# Minibinder design review: a Saccharomycetales 5'-deoxynucleotidase

The target is a 5'-deoxynucleotidase from Saccharomycetales: MSIWKPEDHVPQEIKDLLAEEQPNYVMAFLNVVQLLKIQKRTGWLDFGINECESISDHMYRMGITSMMIKDPKVNKDACVRIALVHDLAESLVGDITPNDPVGKDEKHRRELDTINYLCDTFIAKYNEEAARQVLDDWLAYENVSTLEARYVKDIDKFEMLVQCFEYEKKYNAAKNLDQFWSAMSSIKTDEVKSWADDLFKRRTAFFKEHAK

The starting design is a 70-residue helical minibinder: SEEEDAAFDRRLLKLTFDVFNNDDVDDAEEDLLDFVRGLSGAQRRRMRAVARKNLSPKQMVAFEALLRRA

A model of the two together, with the target as the first chain:
């Protein structure tokens, strides 16, 4: 039985950079991050939205959205960091679907191994403090261990719903994306819930107009 | 009745979509399986018809695999 390892999924040109006598670890890490910029979000592809956003487009807009938080109990700078790193492991793991012979525990193992690998092999070689911060922010999101992580979980759902509505409008309601709206019930914080409630009212009005 | 059927469809689709699209719902798979275990034969036939209409082909394959655990 073959064990999935993150180093087996690093592109050769990055392996060549790491093999240099004096690697530029910042550049090597950015080459890994590029993989998030070119991978399309699988959820949209499954519904025939072939010119869809990348993983990094989603993460970026989550970071921007985190700046909008008004709740004074929240460190929104921490929310921005968490948003920017929460899907970092997908750079090497890719998008594991329910049809893959990979269960939830194995998916989690691959993602955890990957975040540790990226932190140890790339980031920490240049900046140990940054590596610790990236790992801690990723773990906070994965475990929902802070108020900031709870907010970013909510923003993940909200950002996806904003994107979903943008696609529903772009295709004049021709694509059935109803299933994504089940995420409304998973938004827990009052502030993000208020944003999502307004979005849903606008969607309801849009579909009412197009039902005529 | 049409009202009972609509309520059934909404609950089925909510549970199913949580499995496929909402990784924040703890026990989403078991919640769906518990729901399915309580269904009559007629309700199971309706469940499959509703799923076929609303799930992608890829999701439908995964849905059928999940149902074998019920």
């Amino acid at each position: 039985m073959s064990i999935w390892k993150p180093e087996d999924h690093v592109p050769q040109e990055i392996k060549d950079l790491l093999a240099e006598e004096q690697p530029n670890y910042v550049m090597a890490f950015l080459n890994v991050v590029q993989l998030l910029k070119i991978q399309k979000r699988t959820g949209w592809l499954d519904f025939g939205i072939n010119e869809c956003e990348s993983i990094s487009d989603h993460m970026y807009r989550m970071g921007i959205t985190s700046m909008m938080i008004k709740d004074p109990k929240v460190n929104k700078d921490a929310c921005v960091r968490i948003a920017l790193v929460h899907d970092l492991a997908e750079s090497l793991v890719g998008d594991i679907t329910p049809n893959d012979p990979v269960g939830k525990d194995e998916k989690h193992r691959r993602e955890l191994d990957t975040i540790n690998y990226l932190c140890d092999t790339f980031i920490a070689k240049y900046n140990e403090e940054a590596a610790r911060q990236v790992l801690d922010d990723w773990l906070a999101y994965e475990n929902v261990s802070t108020l900031e992580a709870r907010y970013v979980k909510d923003i993940d759902k909200f950002e996806m719903l904003v994107q979903c509505f943008e696609y529903e409008k772009k295709y004049n309601a021709a694509k059935n994306l109803d299933q994504f709206w089940s995420a409304m019930s998973s938004i827990k914080t009052d502030e993000v819930k208020s944003w999502a409630d307004d979005l849903f009212k606008r969607r309801t009005a849009f579909f009412k107009e197009h039902a005529k | 009745s049409e009202e009972e059927d609509a309520a059934f469809d909404r609950r089925l689709l909510k549970l199913t979509f949580d499995v496929f699209n909402n990784d924040d719902v703890d026990d989403a798979e078991e919640d769906l399986l518990d729901f399915v275990r309580g269904l009559s034969g007629a309700q199971r036939r309706r469940m499959r018809a509703v799923a076929r209409k609303n799930l992608s082909p890829k999701q439908m394959v995964a849905f059928e695999a999940l149902l074998r655990r019920a």

The site on the target is mostly helical, with a loop running from T97 to D100. It offers nonpolar side chains (F47, P98, M160, F180), basic ones (K104, R150, K153, K157), acidic ones (including D46, D154 and D156) and neutral polar ones such as N176, Q179, S182 and S186.

Every structure and every effect on binding described here is computed, and none is measured. Each candidate is compared with its parent, the best design up to that point. The first parent is the starting design, which the calculation cannot place reliably on the target.

## 1. F17->E

F17->E, in binder helix 1, gives lower predicted affinity. Neither parent nor candidate has a dependable pose, so contacts cannot explain the cost of trading an aromatic ring for a carboxylate. F17 stays.

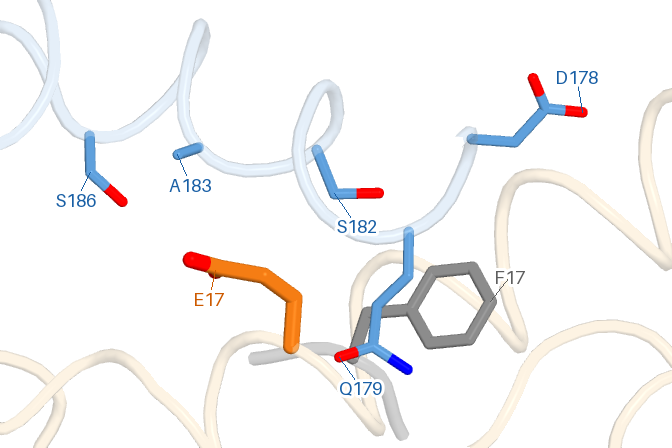
F17->E is shown near target D178, Q179, S182, A183 and S186, with the old side chain gray, the new one orange and target residues blue. Here and below, any dashes link polar atoms that lie close in one sampled model; the text goes by what most predictions agree on, which may be fewer bonds.

## 2. D23->E and Q59->Y

D23->E in a binder loop and Q59->Y in helix 4 are together disfavored by the calculation. One lengthens an acid and the other replaces an amide with a phenol. The binder's placement remains uncertain, leaving the result unexplained, and neither mutation is kept.

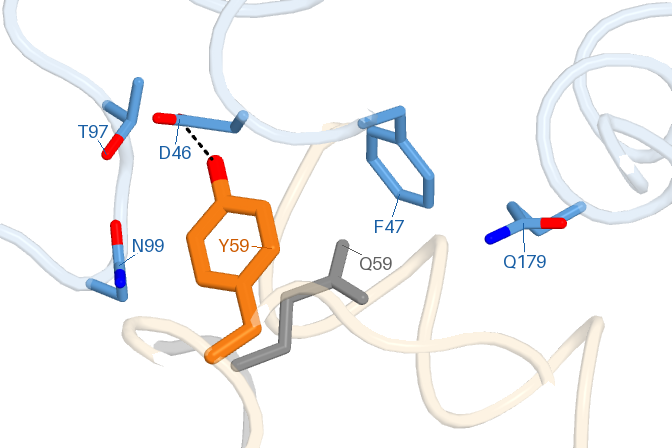
Q59->Y is shown with target D46, F47, T97, N99 and Q179.

## 3. V19->F

With V19->F in helix 1, predicted affinity is much higher. The binder now adopts a well-defined pose, with F19 resting against target P98. Aromatic faces pair well with proline rings, and the larger side chain plausibly reaches a surface that valine cannot. This candidate becomes the parent.

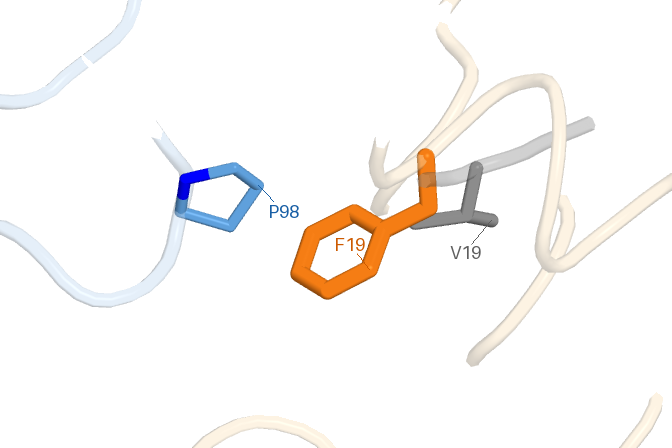
V19->F is shown beside target P98.

## 4. K58->R and A65->R

The helix 4 pair K58->R and A65->R is predicted to be very damaging. Binder K58 forms a salt bridge with target D46 and a backbone hydrogen bond with N99. R58 bridges to both D46 and D100 and lies against N99, while R65 bonds to the N99 backbone, where alanine has no lasting contact.

Elsewhere, binder N21 gains target F180, but binder L13 and K14 lose their hold on target S182. The local gains may come at the expense of helix 1, though neither mutation can be blamed individually. The parent is unchanged.

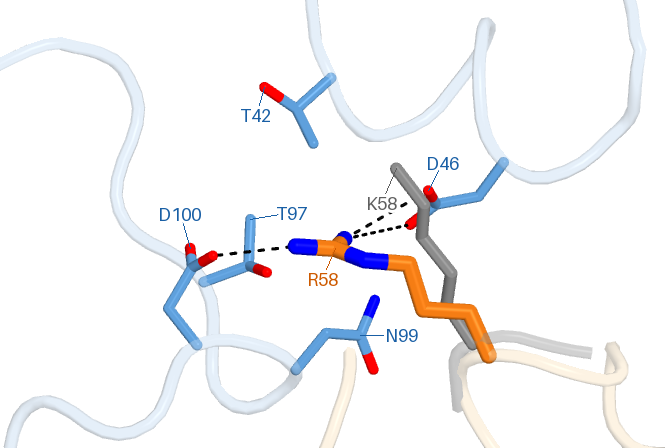
K58->R is shown among target T42, D46, T97, N99 and D100.

## 5. F17->W and N54->S

Combining F17->W in helix 1 with N54->S in helix 3 has a negative predicted effect. Tryptophan covers the same target residues as phenylalanine: M160, Q179, F180, S182 and A183. Binder position 54 exchanges a hydrogen bond to target N176 for a backbone bond to Q179, and binder F19 leaves target P98. The bulkier indole may displace helix 1, but the serine could also be responsible. Both are dropped.

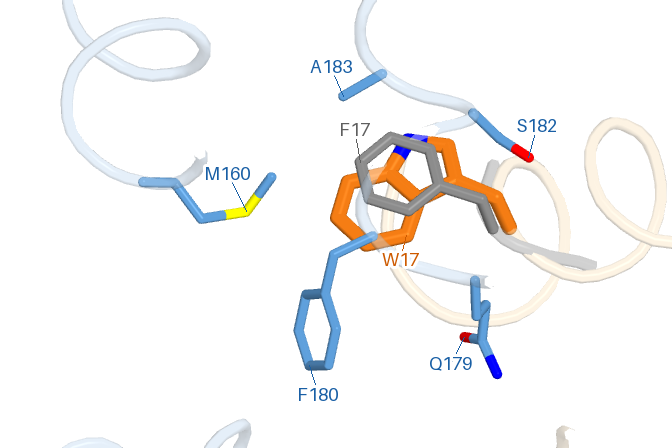
F17->W is shown against target M160, Q179, F180, S182 and A183.

## 6. F17->K and D24->L

F17->K in helix 1, with D24->L in the following loop, is strongly disfavored. In the parent, F17 covers the target patch around M160 and F180, and D24 forms salt bridges with target R150 and K157. The candidate has no reliable pose at all. Putting a charge on a largely nonpolar patch and removing an acid from a basic one are both plausible causes. The parent stands.

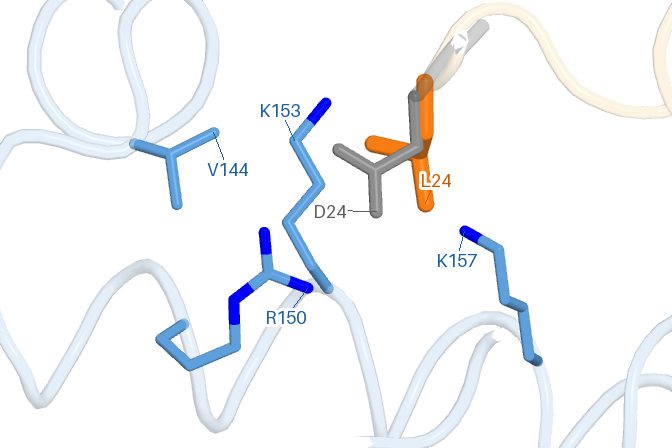
D24->L, with the candidate overlaid on the parent's pose, is shown near target V144, R150, K153 and K157.

## 7. D26->E

The loop mutation D26->E is predicted to be tolerated, with essentially no change in affinity. Both residues make a backbone hydrogen bond to target K104, which presumably depends little on side-chain length. D26 is retained.

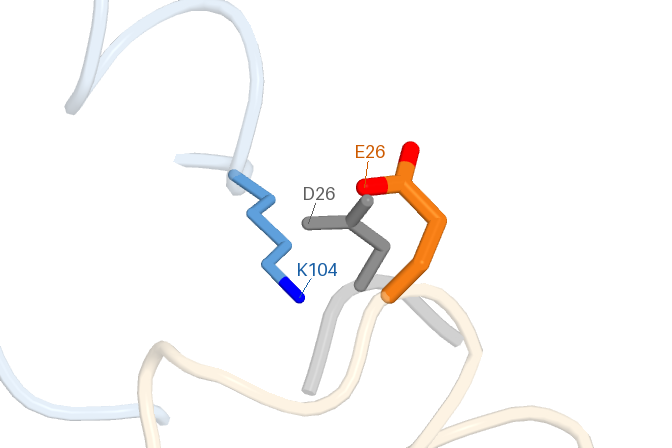
D26->E is shown next to target K104.

## 8. K14->M

Predicted affinity is much lower after K14->M in helix 1. Lysine hydrogen-bonds to target S185 and S186, and meets S182 through packing and a backbone bond. Methionine has similar reach but no ammonium group, and holds no persistent contact. Binder L13 also loses its bond to target S182, and binder F17 loses target M160 and F180. This suggests that K14, which stays, helps seat the neighboring aromatic ring.

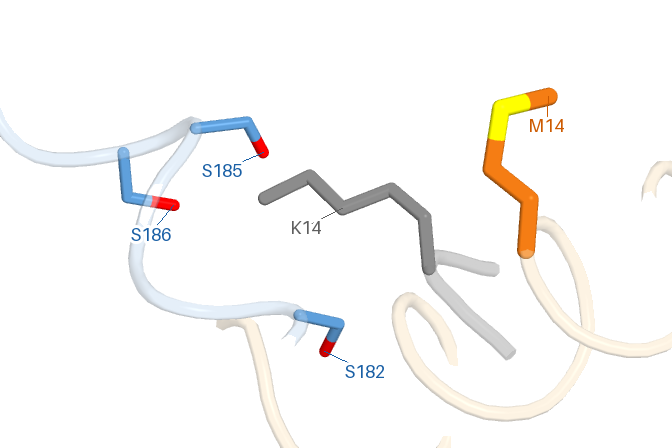
K14->M is shown with target S182, S185 and S186.

## 9. D18->G and F19->L

For D18->G with F19->L, both in helix 1, the predicted effect is strongly negative. Glycine gives up a marginal contact with target S186, and leucine only grazes target P98. Binder F20 loses P98 too, and binder K14 loses contacts with target S182 and S186, although salt bridges form elsewhere. A smaller side chain against the proline and a helix loosened by glycine could each contribute. Neither is carried forward.

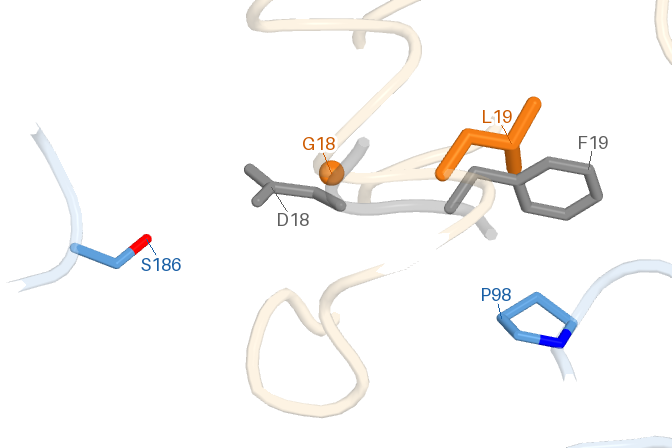
F19->L and D18->G are shown with target P98 and S186.

## 10. D23->G and K53->R

The calculation disfavors loop mutation D23->G paired with K53->R in helix 3. D23 has no regular partner in this parent, and glycine just brushes target K104. Binder position 53 keeps its backbone bond to target N176. Nearby, binder N22 loses target K157, while binder D24 moves from target R150 to K153. Added loop flexibility may be the cost, but the contacts do not settle it. The parent remains.

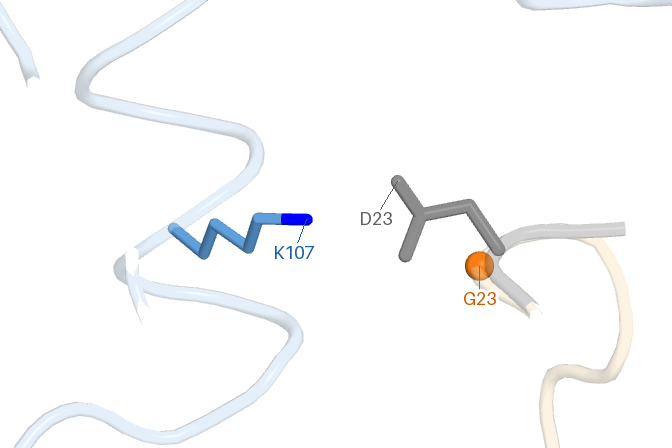
D23->G is shown near target K107.

## 11. R52->E and S56->P

The calculation favors R52->E in helix 3 paired with S56->P in the next loop. Position 52 makes no sustained target contact either way, and proline lies against target D46 and F47 as serine does. Proline may stiffen the turn and suit the F47 ring better, though its effect cannot be separated from the charge reversal.

Elsewhere, binder T16 gains a hydrogen bond to target Q179, and binder F17 reaches target K157. Binder D24 gains packing with target K153 and loses its bridge to R150. Both mutations pass into the new parent.

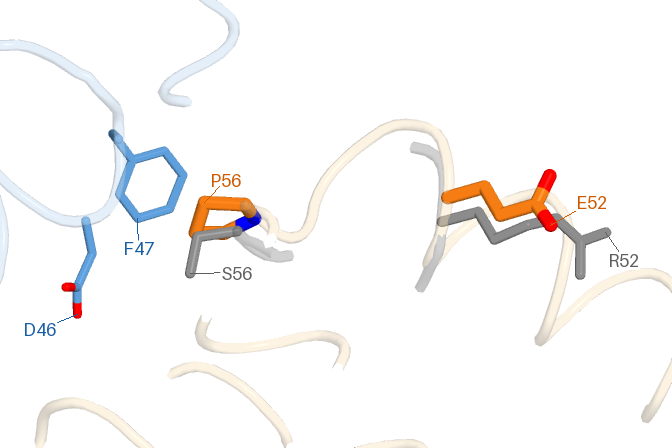
S56->P and R52->E are shown with target D46 and F47.

## 12. A28->P and K58->R

A28->P in helix 2 and K58->R in helix 4 are jointly predicted to be advantageous. Position 28 has no stable target contact before or after. R58 preserves lysine's packing with target D46 and backbone bond to N99, and adds a D46 salt bridge, a T97 hydrogen bond and N99 packing. Binder D23 leaves target K107 for Y141 and K153, at the price of approaching the like-charged D156.

The broad guanidinium group seems suited to engaging several oxygens at once. Since candidate 4 also carries K58->R, the opposite outcomes probably reflect the accompanying mutation or the different parent. Both mutations are kept.

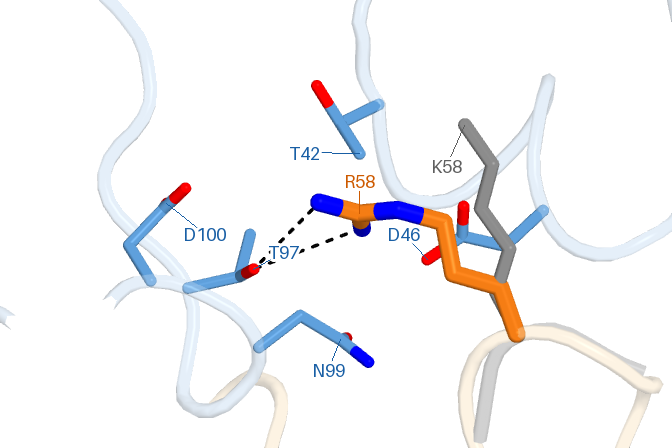
K58->R is shown alongside target T42, D46, T97, N99 and D100.

## 13. K14->N and D18->S

K14->N and D18->S in helix 1 give much lower predicted affinity. Asparagine still engages target S182, even adding a hydrogen bond, but lacks lysine's bond to S186. Serine loses aspartate's faint touch on that same residue, and binder T16 loses target Q179. Polarity alone may be insufficient at position 14, although the second mutation confounds that reading. Neither is adopted.

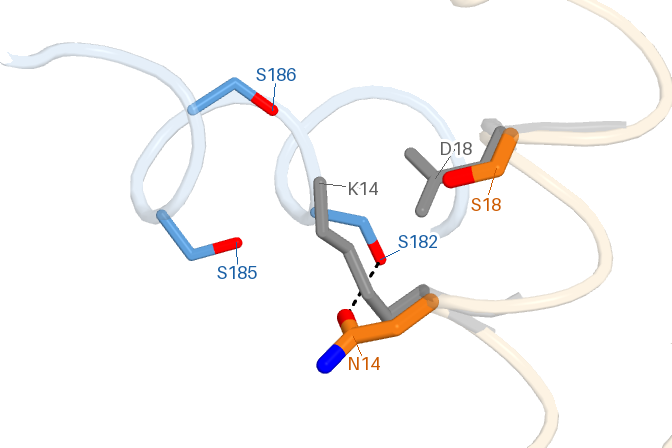
K14->N and D18->S are shown near target S182, S185 and S186.

## 14. N54->H and P56->H

N54->H in helix 3 and P56->H in the adjoining loop have a strongly negative predicted effect. H54 keeps the bond to target N176 and adds packing with D178. H56 still meets target D46 and F47, adding a hydrogen bond to D46. However, binder R58 loses its packing on target D46 and its bond to T97, and binder T16 loses target Q179. The imidazoles may crowd out more useful contacts. The parent is retained.

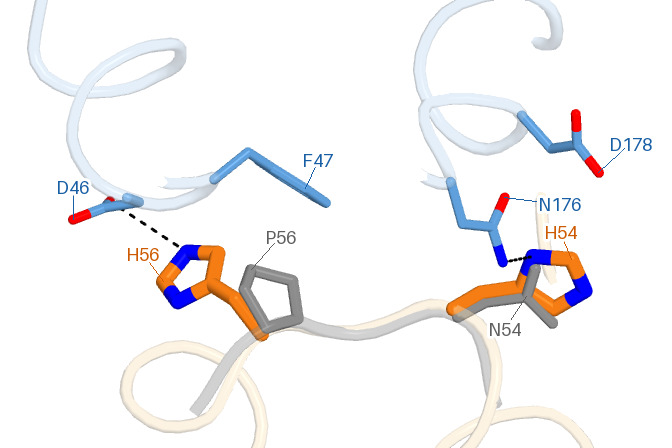
N54->H and P56->H are shown with target D46, F47, N176 and D178.

## 15. F19->G and L55->I

F19->G in helix 1, alongside loop mutation L55->I, is predicted to be highly damaging. Glycine scarcely reaches target P98, and isoleucine loses leucine's slight contact with target Q179. The binder's D23 and D24 also lose target Y141 and R150, respectively. Removal of the aromatic ring is the likelier cause, given candidates 3 and 9, but it is not isolated here. Both mutations are discarded.

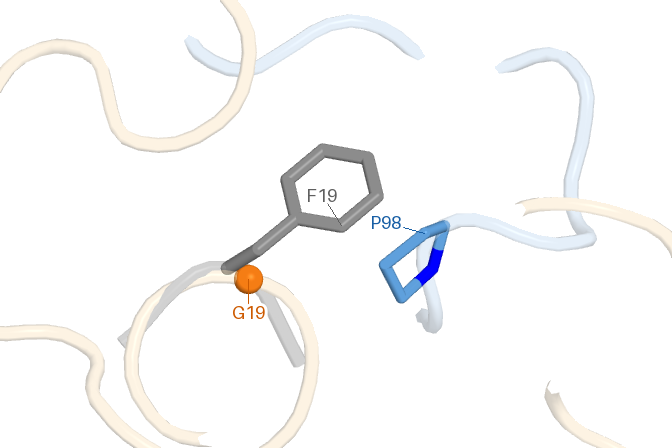
F19->G is shown beside target P98.

## 16. F20->E and A62->I

Predicted affinity is lower with F20->E in helix 1 and A62->I in helix 4. F20 sits against target P98, whereas glutamate brings a negative charge close to target D46. I62 keeps alanine's contact with target P98 but loses N99, as does binder R58. Charge repulsion and extra bulk at this target loop are both reasonable explanations. F20 and A62 stay.

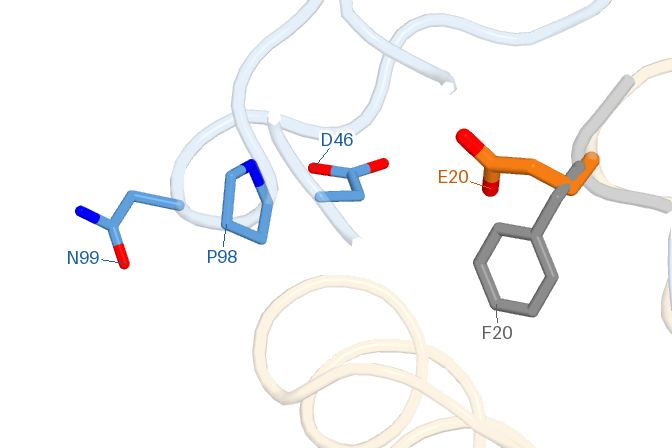
F20->E is shown with target D46, P98 and N99.

## 17. R58->H

R58->H in helix 4 is disfavored by the calculation. Histidine retains packing with target D46 and the backbone bond to N99, but lacks the D46 salt bridge, the T97 hydrogen bond and the N99 packing. Being shorter and mostly neutral, it probably cannot span this acidic, polar surface as arginine does. R58 stays.

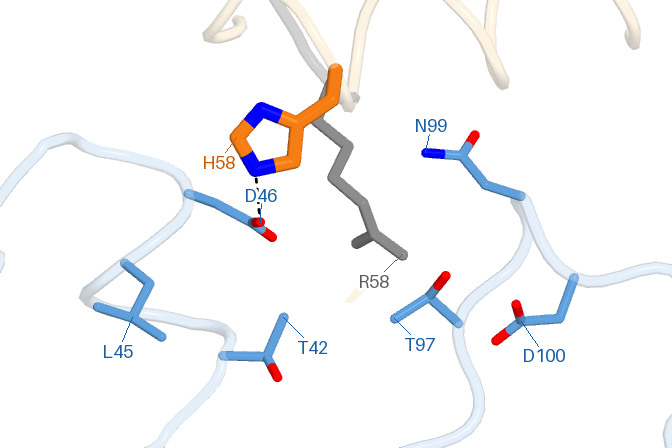
R58->H is shown among target T42, L45, D46, T97, N99 and D100.

## The resulting design

Candidate 12 is the best overall, with a confidently modelled interface and much higher predicted affinity than the start. It carries V19->F, A28->P, R52->E, S56->P and K58->R.

Final sequence: SEEEDAAFDRRLLKLTFDFFNNDDVDDPEEDLLDFVRGLSGAQRRRMRAVAEKNLPPRQMVAFEALLRRA

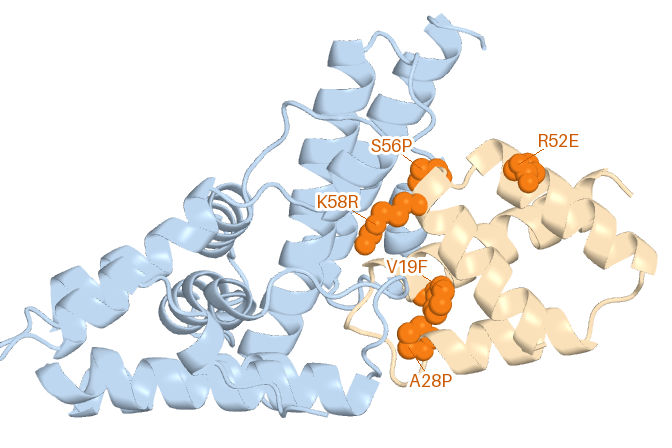
The final complex is shown with the target pale blue, the binder pale orange and side chains that differ from the start as orange spheres.

## What this target wants from a binder

The predictions favor aromatic side chains on binder helix 1: F19 and F20 against target P98, and F17 on the target patch around M160 and F180. They also favor binder K14, whose long, charged side chain reaches the target serines around S186. F19 and K14 have the clearest support, each from a single mutation with a large effect.

At the opposite end of the binder sequence, the calculation prefers arginine to histidine at position 58, facing target D46, T97 and N99. Paired mutations give more tentative support to an acid at binder position 24 facing target R150 and K157, asparagine at 54 facing target N176, proline at 56 beside target F47, and a small residue at 62.

The predictions argue against shrinking binder F19, replacing K14 with a neutral residue, putting charge at 17 or 20, or adding bulk at 17, 54, 56 or 65, though most of these changes appear only in pairs. Extra local contacts do not ensure higher predicted affinity, particularly when helix 1 loses contacts of its own.